A binder at this site on the PepSY-like beta-lactamase-inhibitor from Sphingobacteriaceae faces a chemically mixed surface. Aromatic and aliphatic side chains lie among polar groups on helices, strands and loops, so covering the nonpolar area means also accommodating nearby hydrogen-bond donors and acceptors. The binder is a nanobody, numbered sequentially along its chain, as is the target. All structures and binding effects described here are computed, and none has been tested experimentally.

Target sequence: MKTYILAAAALLTFTGISTVKAAETKTPLTLTISADSTQKVPVKLEELPAPVTATLKADAYKDWTATTAFLVTAADKSQYYQIDVKKGTEKAFIKINKDGVVVQ

Starting nanobody: QVQLVESGGGLVQPGGSLRLSCAASGFTFSYYNMNWYRQVPGQGLEWVTSINVVGGTAYADSVKGRFTVSRDNPKSTVSLQMNSLKPEDTGVYYCMASGPFNGRDYHWGQGTQVTVSS

Co-folded model of the target and the binder:
Amino acid sequence: MKTYILAAAALLTFTGISTVKAAETKTPLTLTISADSTQKVPVKLEELPAPVTATLKADAYKDWTATTAFLVTAADKSQYYQIDVKKGTEKAFIKINKDGVVVQ
Amino acid sequence: QVQLVESGGGLVQPGGSLRLSCAASGFTFSYYNMNWYRQVPGQGLEWVTSINVVGGTAYADSVKGRFTVSRDNPKSTVSLQMNSLKPEDTGVYYCMASGPFNGRDYHWGQGTQVTVSS
Repeated sequence: MKTYILAAAALLTFTGISTVKAAETKTPLTLTISADSTQKVPVKLEELPAPVTATLKADAYKDWTATTAFLVTAADKSQYYQIDVKKGTEKAFIKINKDGVVVQ
Repeated sequence: QVQLVESGGGLVQPGGSLRLSCAASGFTFSYYNMNWYRQVPGQGLEWVTSINVVGGTAYADSVKGRFTVSRDNPKSTVSLQMNSLKPEDTGVYYCMASGPFNGRDYHWGQGTQVTVSS
């Protein structure tokens, strides 16, 4: 289970109960065990897996330029690359797993 | 007008096979990722498989080894071969076209029923 809770606001949590997840506090070393979901780590474009690069060469992307990439670990531990792209002033992004498949 | 029309659903016994098809029109098919989702009774919508614009595929763990997705760009169709079917595969199967970029250009079909029962 991986859940991050950034405990920034505890307004109105007086009810209910059950379990507000035991978040941890901000101190860098006191994150609770349940890490929240999504982690993004920058990666270099030239270090993307070959299947990812092959997908980005498809005709659908021919006029777009990759600008930044991240390795993303989602809450269910699945991983994908987020590739940010632009065409002139237009911006878009693509989520692509290591096998080159666009994921949702 | 964008259309996605699924076909090939039906009733099949456990262990049997079905082949679903999705016919697409109204958009540049070769630029779209194609996806199969299913709605299983009592559960929400579940991703089943995707095939990207260059033919790369991915599968949910529950169907790996039993299901095979393929696409035919000249015919603007995507197909799902379903083998070794189980009662848990019962549901409405939806074809979904997703554009080349995330967060935009999604189109859904109306669904086709698959029932796996004795």

Each trial makes one or more replacements in the baseline, the best design up to that point.

In trial 1, p.Ser98Gln seems to favor complex formation relative to the starting design, according to the prediction. Binder Ser98, in CDR3, hydrogen-bonds to the target's terminal Gln104, and glutamine keeps that bond. The longer amide side chain may reach its partner with better geometry, although the contacts themselves do not explain the gain. Gln98 enters the baseline.

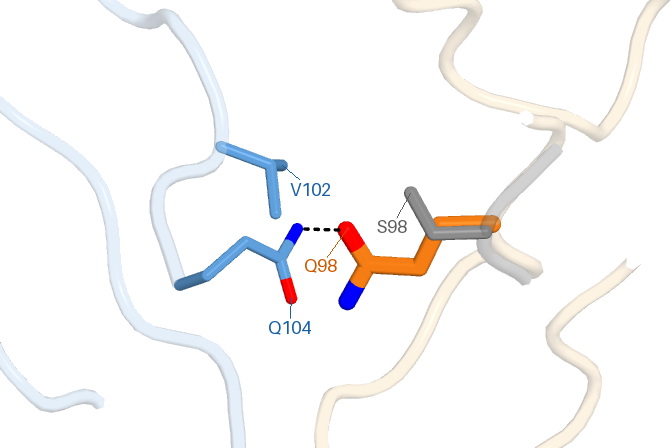
The binder's p.Ser98Gln near target Val102 and Gln104, with the old side chain in gray, the new one in orange and target residues in blue. Dashes in these pictures mark polar contacts in a single prediction; the description keeps to bonds found in a majority of the models.

In trial 2, predicted affinity following p.Phe101Tyr stays about level with the baseline. Either ring at this CDR3 position rests against a largely hydrophobic cluster of target Tyr61, Trp64, Val85, Ala92 and Ile94, and the added hydroxyl gains no hydrogen bond. Elsewhere, binder Asn33 and Val53 pick up contacts with target Tyr61, while binder Val54 loses target Ala58. Phe101 is retained.

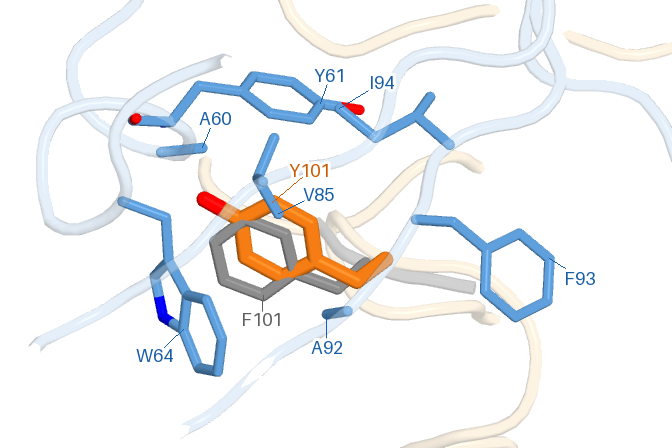
The binder's p.Phe101Tyr among target Tyr61, Trp64, Val85, Ala92 and Ile94, with the old binder laid onto the new pose.

In trial 3, the pair p.Ala58Trp/p.Gly103Arg appears to strongly disfavor binding, and no reliable complex is predicted. In the baseline, binder Ala58 in CDR2 sits against target Val101, and binder Gly103 in CDR3 only grazes target Phe93. Two very small residues become large ones, which could crowd the interface or distort CDR3, but their effects cannot be separated. Neither is kept.

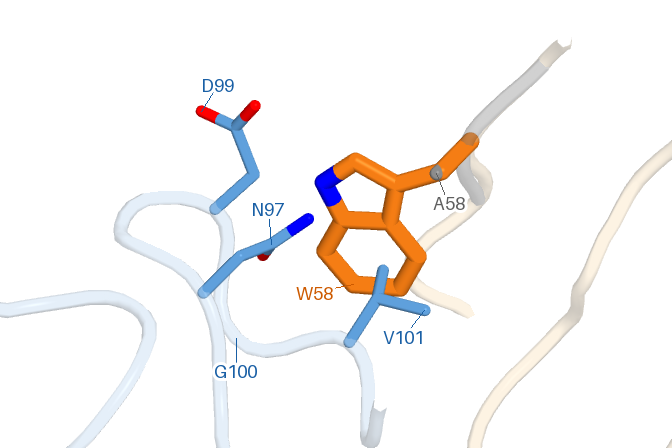
The binder's p.Ala58Trp near target Asn97, Asp99, Gly100 and Val101, with the variant laid onto the earlier pose.

In trial 4, p.Val54Ala is a large step backward in predicted binding. Binder Val54 in CDR2 lies against Thr55 and Ala58 of the target, whereas alanine makes only glancing contact with target Ala54 and Thr55. Removing two methyl groups probably leaves this helical surface poorly covered, and a new contact between binder Val53 and target Tyr61 does not make up for it. The baseline stands.

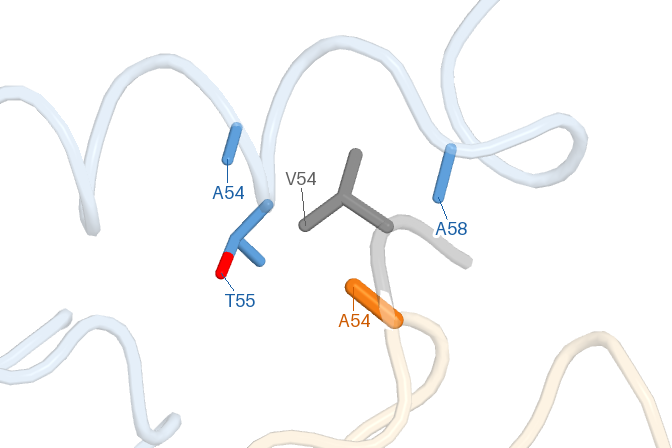
The binder's p.Val54Ala beside target Ala54, Thr55 and Ala58.

In trial 5, p.Asn33Met produces much weaker predicted binding. Binder Asn33 in CDR1 rests on target Val102. Methionine might seem a natural partner for valine, yet it forms no persistent target contact, and the nanobody adopts a different pose. The compact polar amide may help position the binder in a way that a flexible thioether cannot. Asn33 remains.

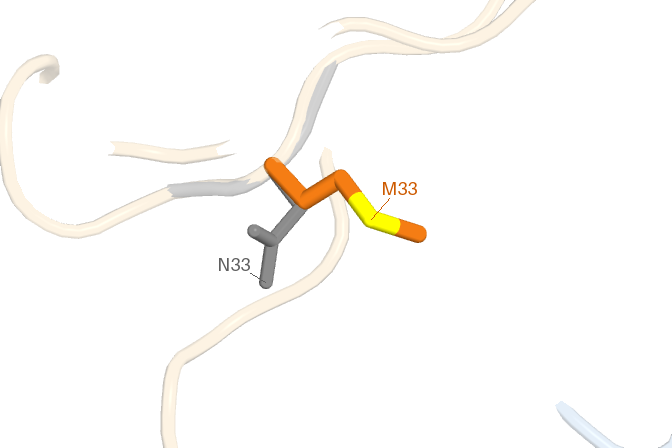
The binder's p.Asn33Met, with the old binder laid onto the new pose and no target residue near enough to draw.

In trial 6, given p.Pro100Asn, the variant is expected to fall far short of the baseline. Binder Pro100 contacts target Ala60 and Tyr61 and hydrogen-bonds to Tyr61 through its backbone, but with asparagine the complex cannot be modeled with confidence. Proline offers a nonpolar ring and restricts backbone rotation, so it plausibly also orients the adjacent binder Phe101. The replacement is dropped.

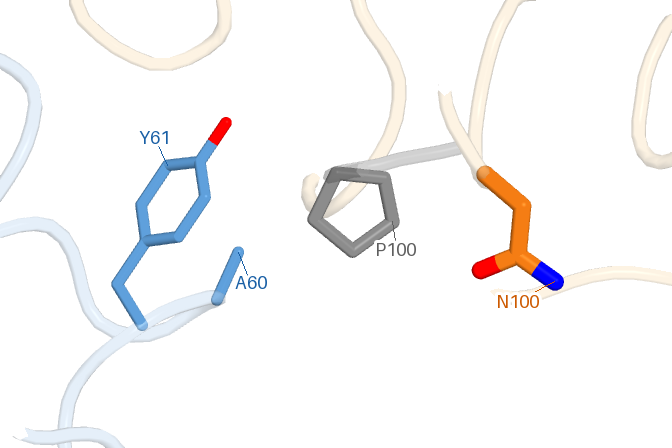
The binder's p.Pro100Asn near target Ala60 and Tyr61, with the variant laid onto the earlier pose.

In trial 7, p.Val54Leu seems to favor the modeled complex relative to the baseline. Where binder Val54 touches target Thr55 and Ala58, leucine spans target Ala54 and Ala58, about one helical turn apart. Its longer branched side chain probably covers these small nonpolar residues more effectively. Binder Asn33 also gains a hydrogen bond to target Tyr61. Leu54 joins Gln98 in the baseline.

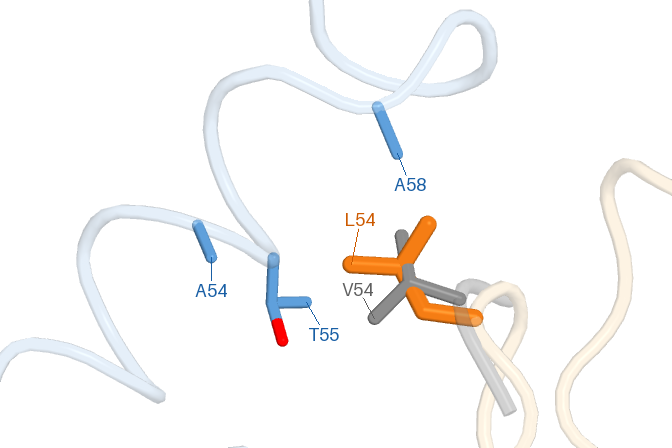
The binder's p.Val54Leu beside target Ala54, Thr55 and Ala58.

In trial 8, predicted affinity following p.Phe101Tyr, now on the Leu54 baseline, decreases sharply. Phenylalanine still occupies the cluster around target Tyr61 and Trp64, but tyrosine yields no dependable pose. The same replacement is roughly neutral in trial 2, so its effect depends on context. Leu54 may leave the binder less freedom to accommodate the hydroxyl, though the contacts do not establish this. Phe101 stays.

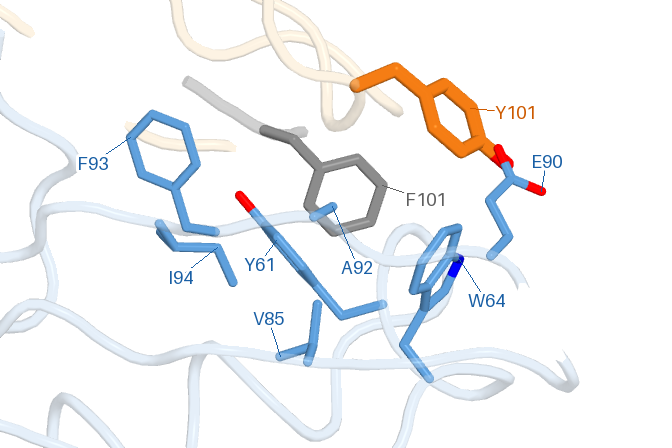
The binder's p.Phe101Tyr among target Tyr61, Trp64, Val85, Glu90, Ala92 and Ile94, with the variant laid onto the earlier pose.

In trial 9, p.Leu54Met on its own appears to strongly disfavor predicted binding. Methionine keeps the contact with target Ala58 but loses target Ala54. The hydrogen bond from binder Asn33 to target Tyr61 also disappears, while binder Asn52 gains contact with target Val101. Together with the alanine and valine results, this suggests that the helix rewards branching and sufficient reach more than hydrophobicity alone. Leu54 is kept.

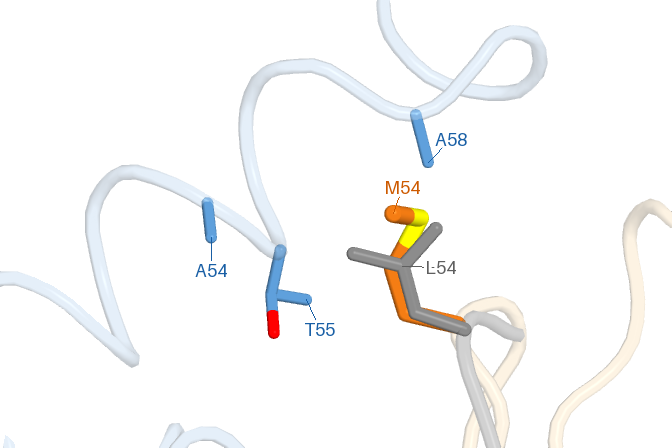
The binder's p.Leu54Met beside target Ala54, Thr55 and Ala58.

In trial 10, p.Gln98Ser/p.Asn102Gly is a major setback in predicted binding, leaving no credible pose. The first replacement reverses trial 1 at the contact with target Gln104. The second removes the side chain of binder Asn102, a CDR3 residue that pairs backbone to backbone with target Phe93, lies against Phe93, Ile94 and Lys95, and hydrogen-bonds to the backbone of Lys95 and Val103. Since the starting design docks with Ser98, loss of this network is the likelier cause, but the trial does not isolate it. Both replacements are discarded.

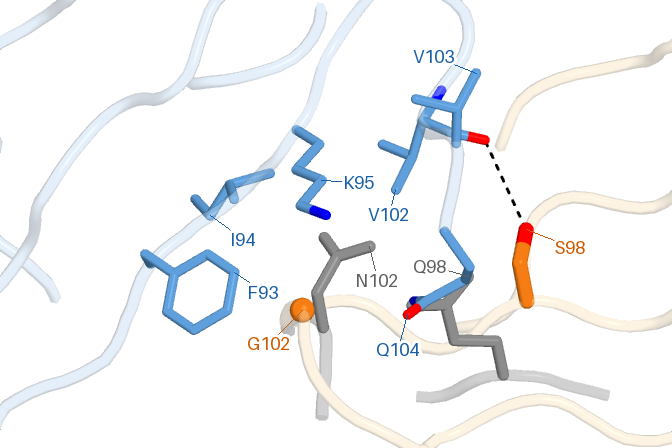
The binder's p.Gln98Ser/p.Asn102Gly near target Phe93, Ile94, Lys95, Val102, Val103 and Gln104.

In trial 11, p.Arg104Gly leads to much weaker predicted binding. In this baseline, binder Arg104 in CDR3 forms a salt bridge with target Glu90 and a hydrogen bond to the backbone of target Lys91. Glycine maintains no contact. The cost probably reflects loss of the long, positively charged hydrogen-bond donor, perhaps compounded by a more flexible loop. Arg104 is retained.

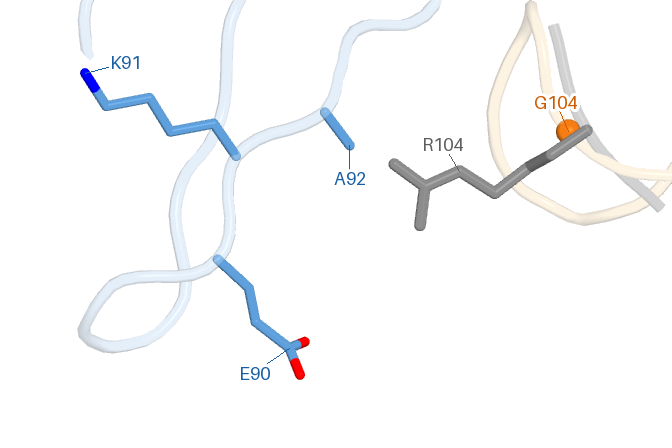
The binder's p.Arg104Gly near target Glu90, Lys91 and Ala92.

In trial 12, with p.Tyr31Phe, the variant is expected to roughly equal the baseline in binding. Both residues at this CDR1 position lie against target Asp59 and Ala60. The ring therefore seems to supply the contact, with little contribution from the hydroxyl. The baseline keeps Tyr31.

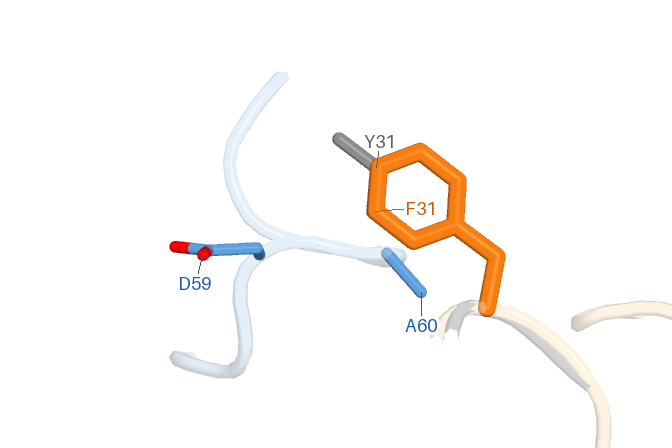
The binder's p.Tyr31Phe beside target Asp59 and Ala60, with the old binder laid onto the new pose.

In trial 13, p.Asn52Asp/p.Phe101Leu seems to strongly disfavor complex formation, and the predicted pose becomes unreliable. Binder Asn52 in CDR2 hydrogen-bonds to target Thr55 and the backbone of target Gly100, and aspartate exchanges its amide donor for a negative charge. Leucine meanwhile offers the hydrophobic cluster less surface than binder Phe101 and no aromatic ring. Either change could be responsible, and neither is carried forward.

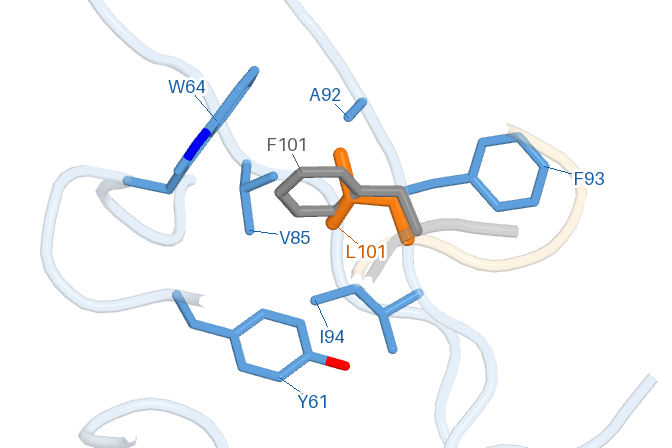
The binder's p.Phe101Leu among target Tyr61, Trp64, Val85, Ala92 and Ile94, with the variant laid onto the earlier pose.

In trial 14, predicted affinity following p.Asn33Lys/p.Phe101Tyr drops steeply, again without a trustworthy pose. Binder Asn33 hydrogen-bonds to target Tyr61 and touches target Val102, and lysine would bring a charge near those uncharged side chains. However, Tyr101 alone already has a comparable effect on this baseline in trial 8, so little can be inferred about lysine. The baseline is unchanged.

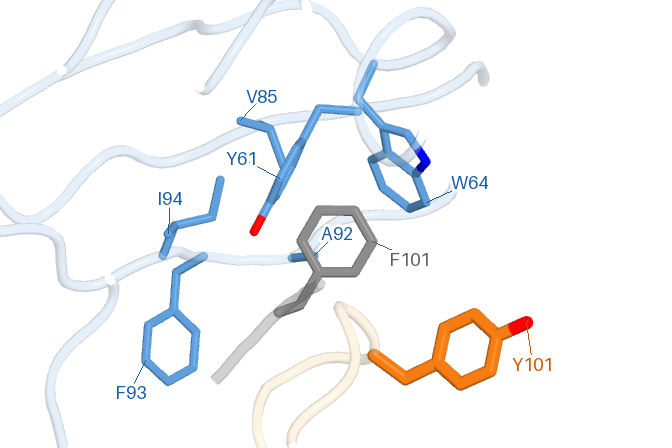
The binder's p.Phe101Tyr among target Tyr61, Trp64, Val85, Ala92 and Ile94, with the variant laid onto the earlier pose.

In trial 15, the pair p.Asn33Gln/p.Gly56Asn appears to favor predicted binding. Binder Gln33 keeps the contact with target Val102 and hydrogen-bonds to its backbone in place of the bond to Tyr61. In CDR2, where Gly56 only brushes target Val101, Asn56 bonds to the backbone of target Asp99. Binder Asn52 and Gln98 gain contacts with target Val101 and Val102, respectively, and binder Leu54 trades target Ala58 for Thr55. Both amides plausibly suit the exposed backbone of this loop, but neither can be credited alone. Both enter the baseline.

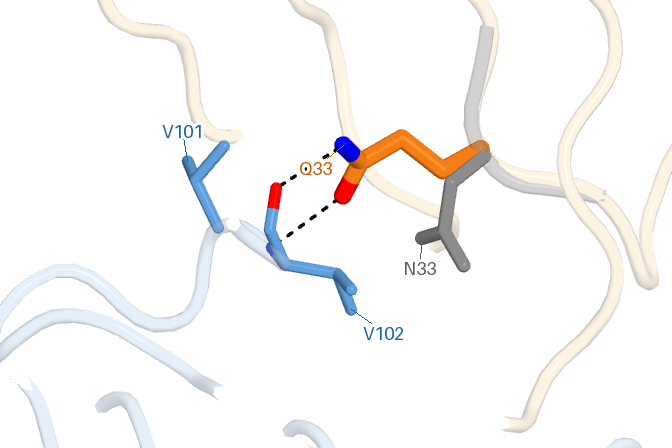
The binder's p.Asn33Gln near target Val101 and Val102, with the old binder laid onto the new pose.

In trial 16, p.Val53Trp/p.Arg104Gln is a large step backward in predicted binding. Binder Val53 in CDR2 only skims target Thr55 and Ala58, whereas tryptophan presses against both, reaches Tyr61 and Val102, and hydrogen-bonds to the Thr55 backbone. The pose shifts, however, and binder Asn52 and Leu54 lose their packing against target Val101 and Thr55, respectively. Binder Gln104 has no lasting contact to replace the arginine's bond to the target Lys91 backbone. The bulky indole, the lost arginine or both may outweigh the new contacts. Neither replacement is kept.

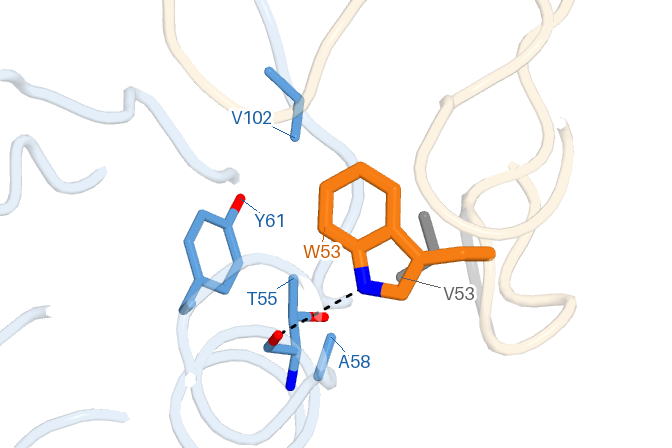
The binder's p.Val53Trp near target Thr55, Ala58, Tyr61 and Val102, with the old binder laid onto the new pose.

The best design overall is that of trial 15, carrying p.Asn33Gln/p.Val54Leu/p.Gly56Asn/p.Ser98Gln. It is predicted to bind far better than the starting nanobody, through a confidently modeled interface that also places binder framework Leu45 against target Tyr4.

Final nanobody: QVQLVESGGGLVQPGGSLRLSCAASGFTFSYYQMNWYRQVPGQGLEWVTSINVLGNTAYADSVKGRFTVSRDNPKSTVSLQMNSLKPEDTGVYYCMAQGPFNGRDYHWGQGTQVTVSS

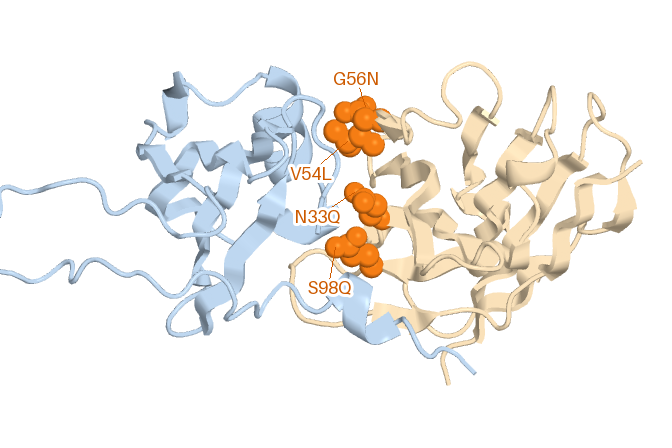
The whole final complex, with the target in pale blue, the binder in pale orange and side chains that differ from the start as orange spheres.

For this target, the predictions favor a CDR3 core with proline at binder position 100 against target Ala60 and Tyr61, phenylalanine at 101 in the hydrophobic cluster, asparagine at 102 along the Phe93 strand, and arginine at 104 reaching the Lys91 backbone. Around it, they favor a branched aliphatic side chain on the target helix, best supplied by binder Leu54, and an aromatic ring at binder position 31, with or without a hydroxyl. The target's terminal loop is best matched by neutral amides, namely binder Gln33, Asn52, Asn56 and Gln98, although the evidence for Gln33, Asn52, Asn56 and also Asn102 comes from paired replacements.

The predictions argue against methionine at binder positions 33 and 54, alanine at 54, asparagine at 100, glycine at 104, and tyrosine at 101 once Leu54 is present. Large side chains at 53, 58 and 103 also warrant caution, though each is tested only alongside another change. In these models, additional contacts tend to help when the established pose and the CDR3 contacts survive.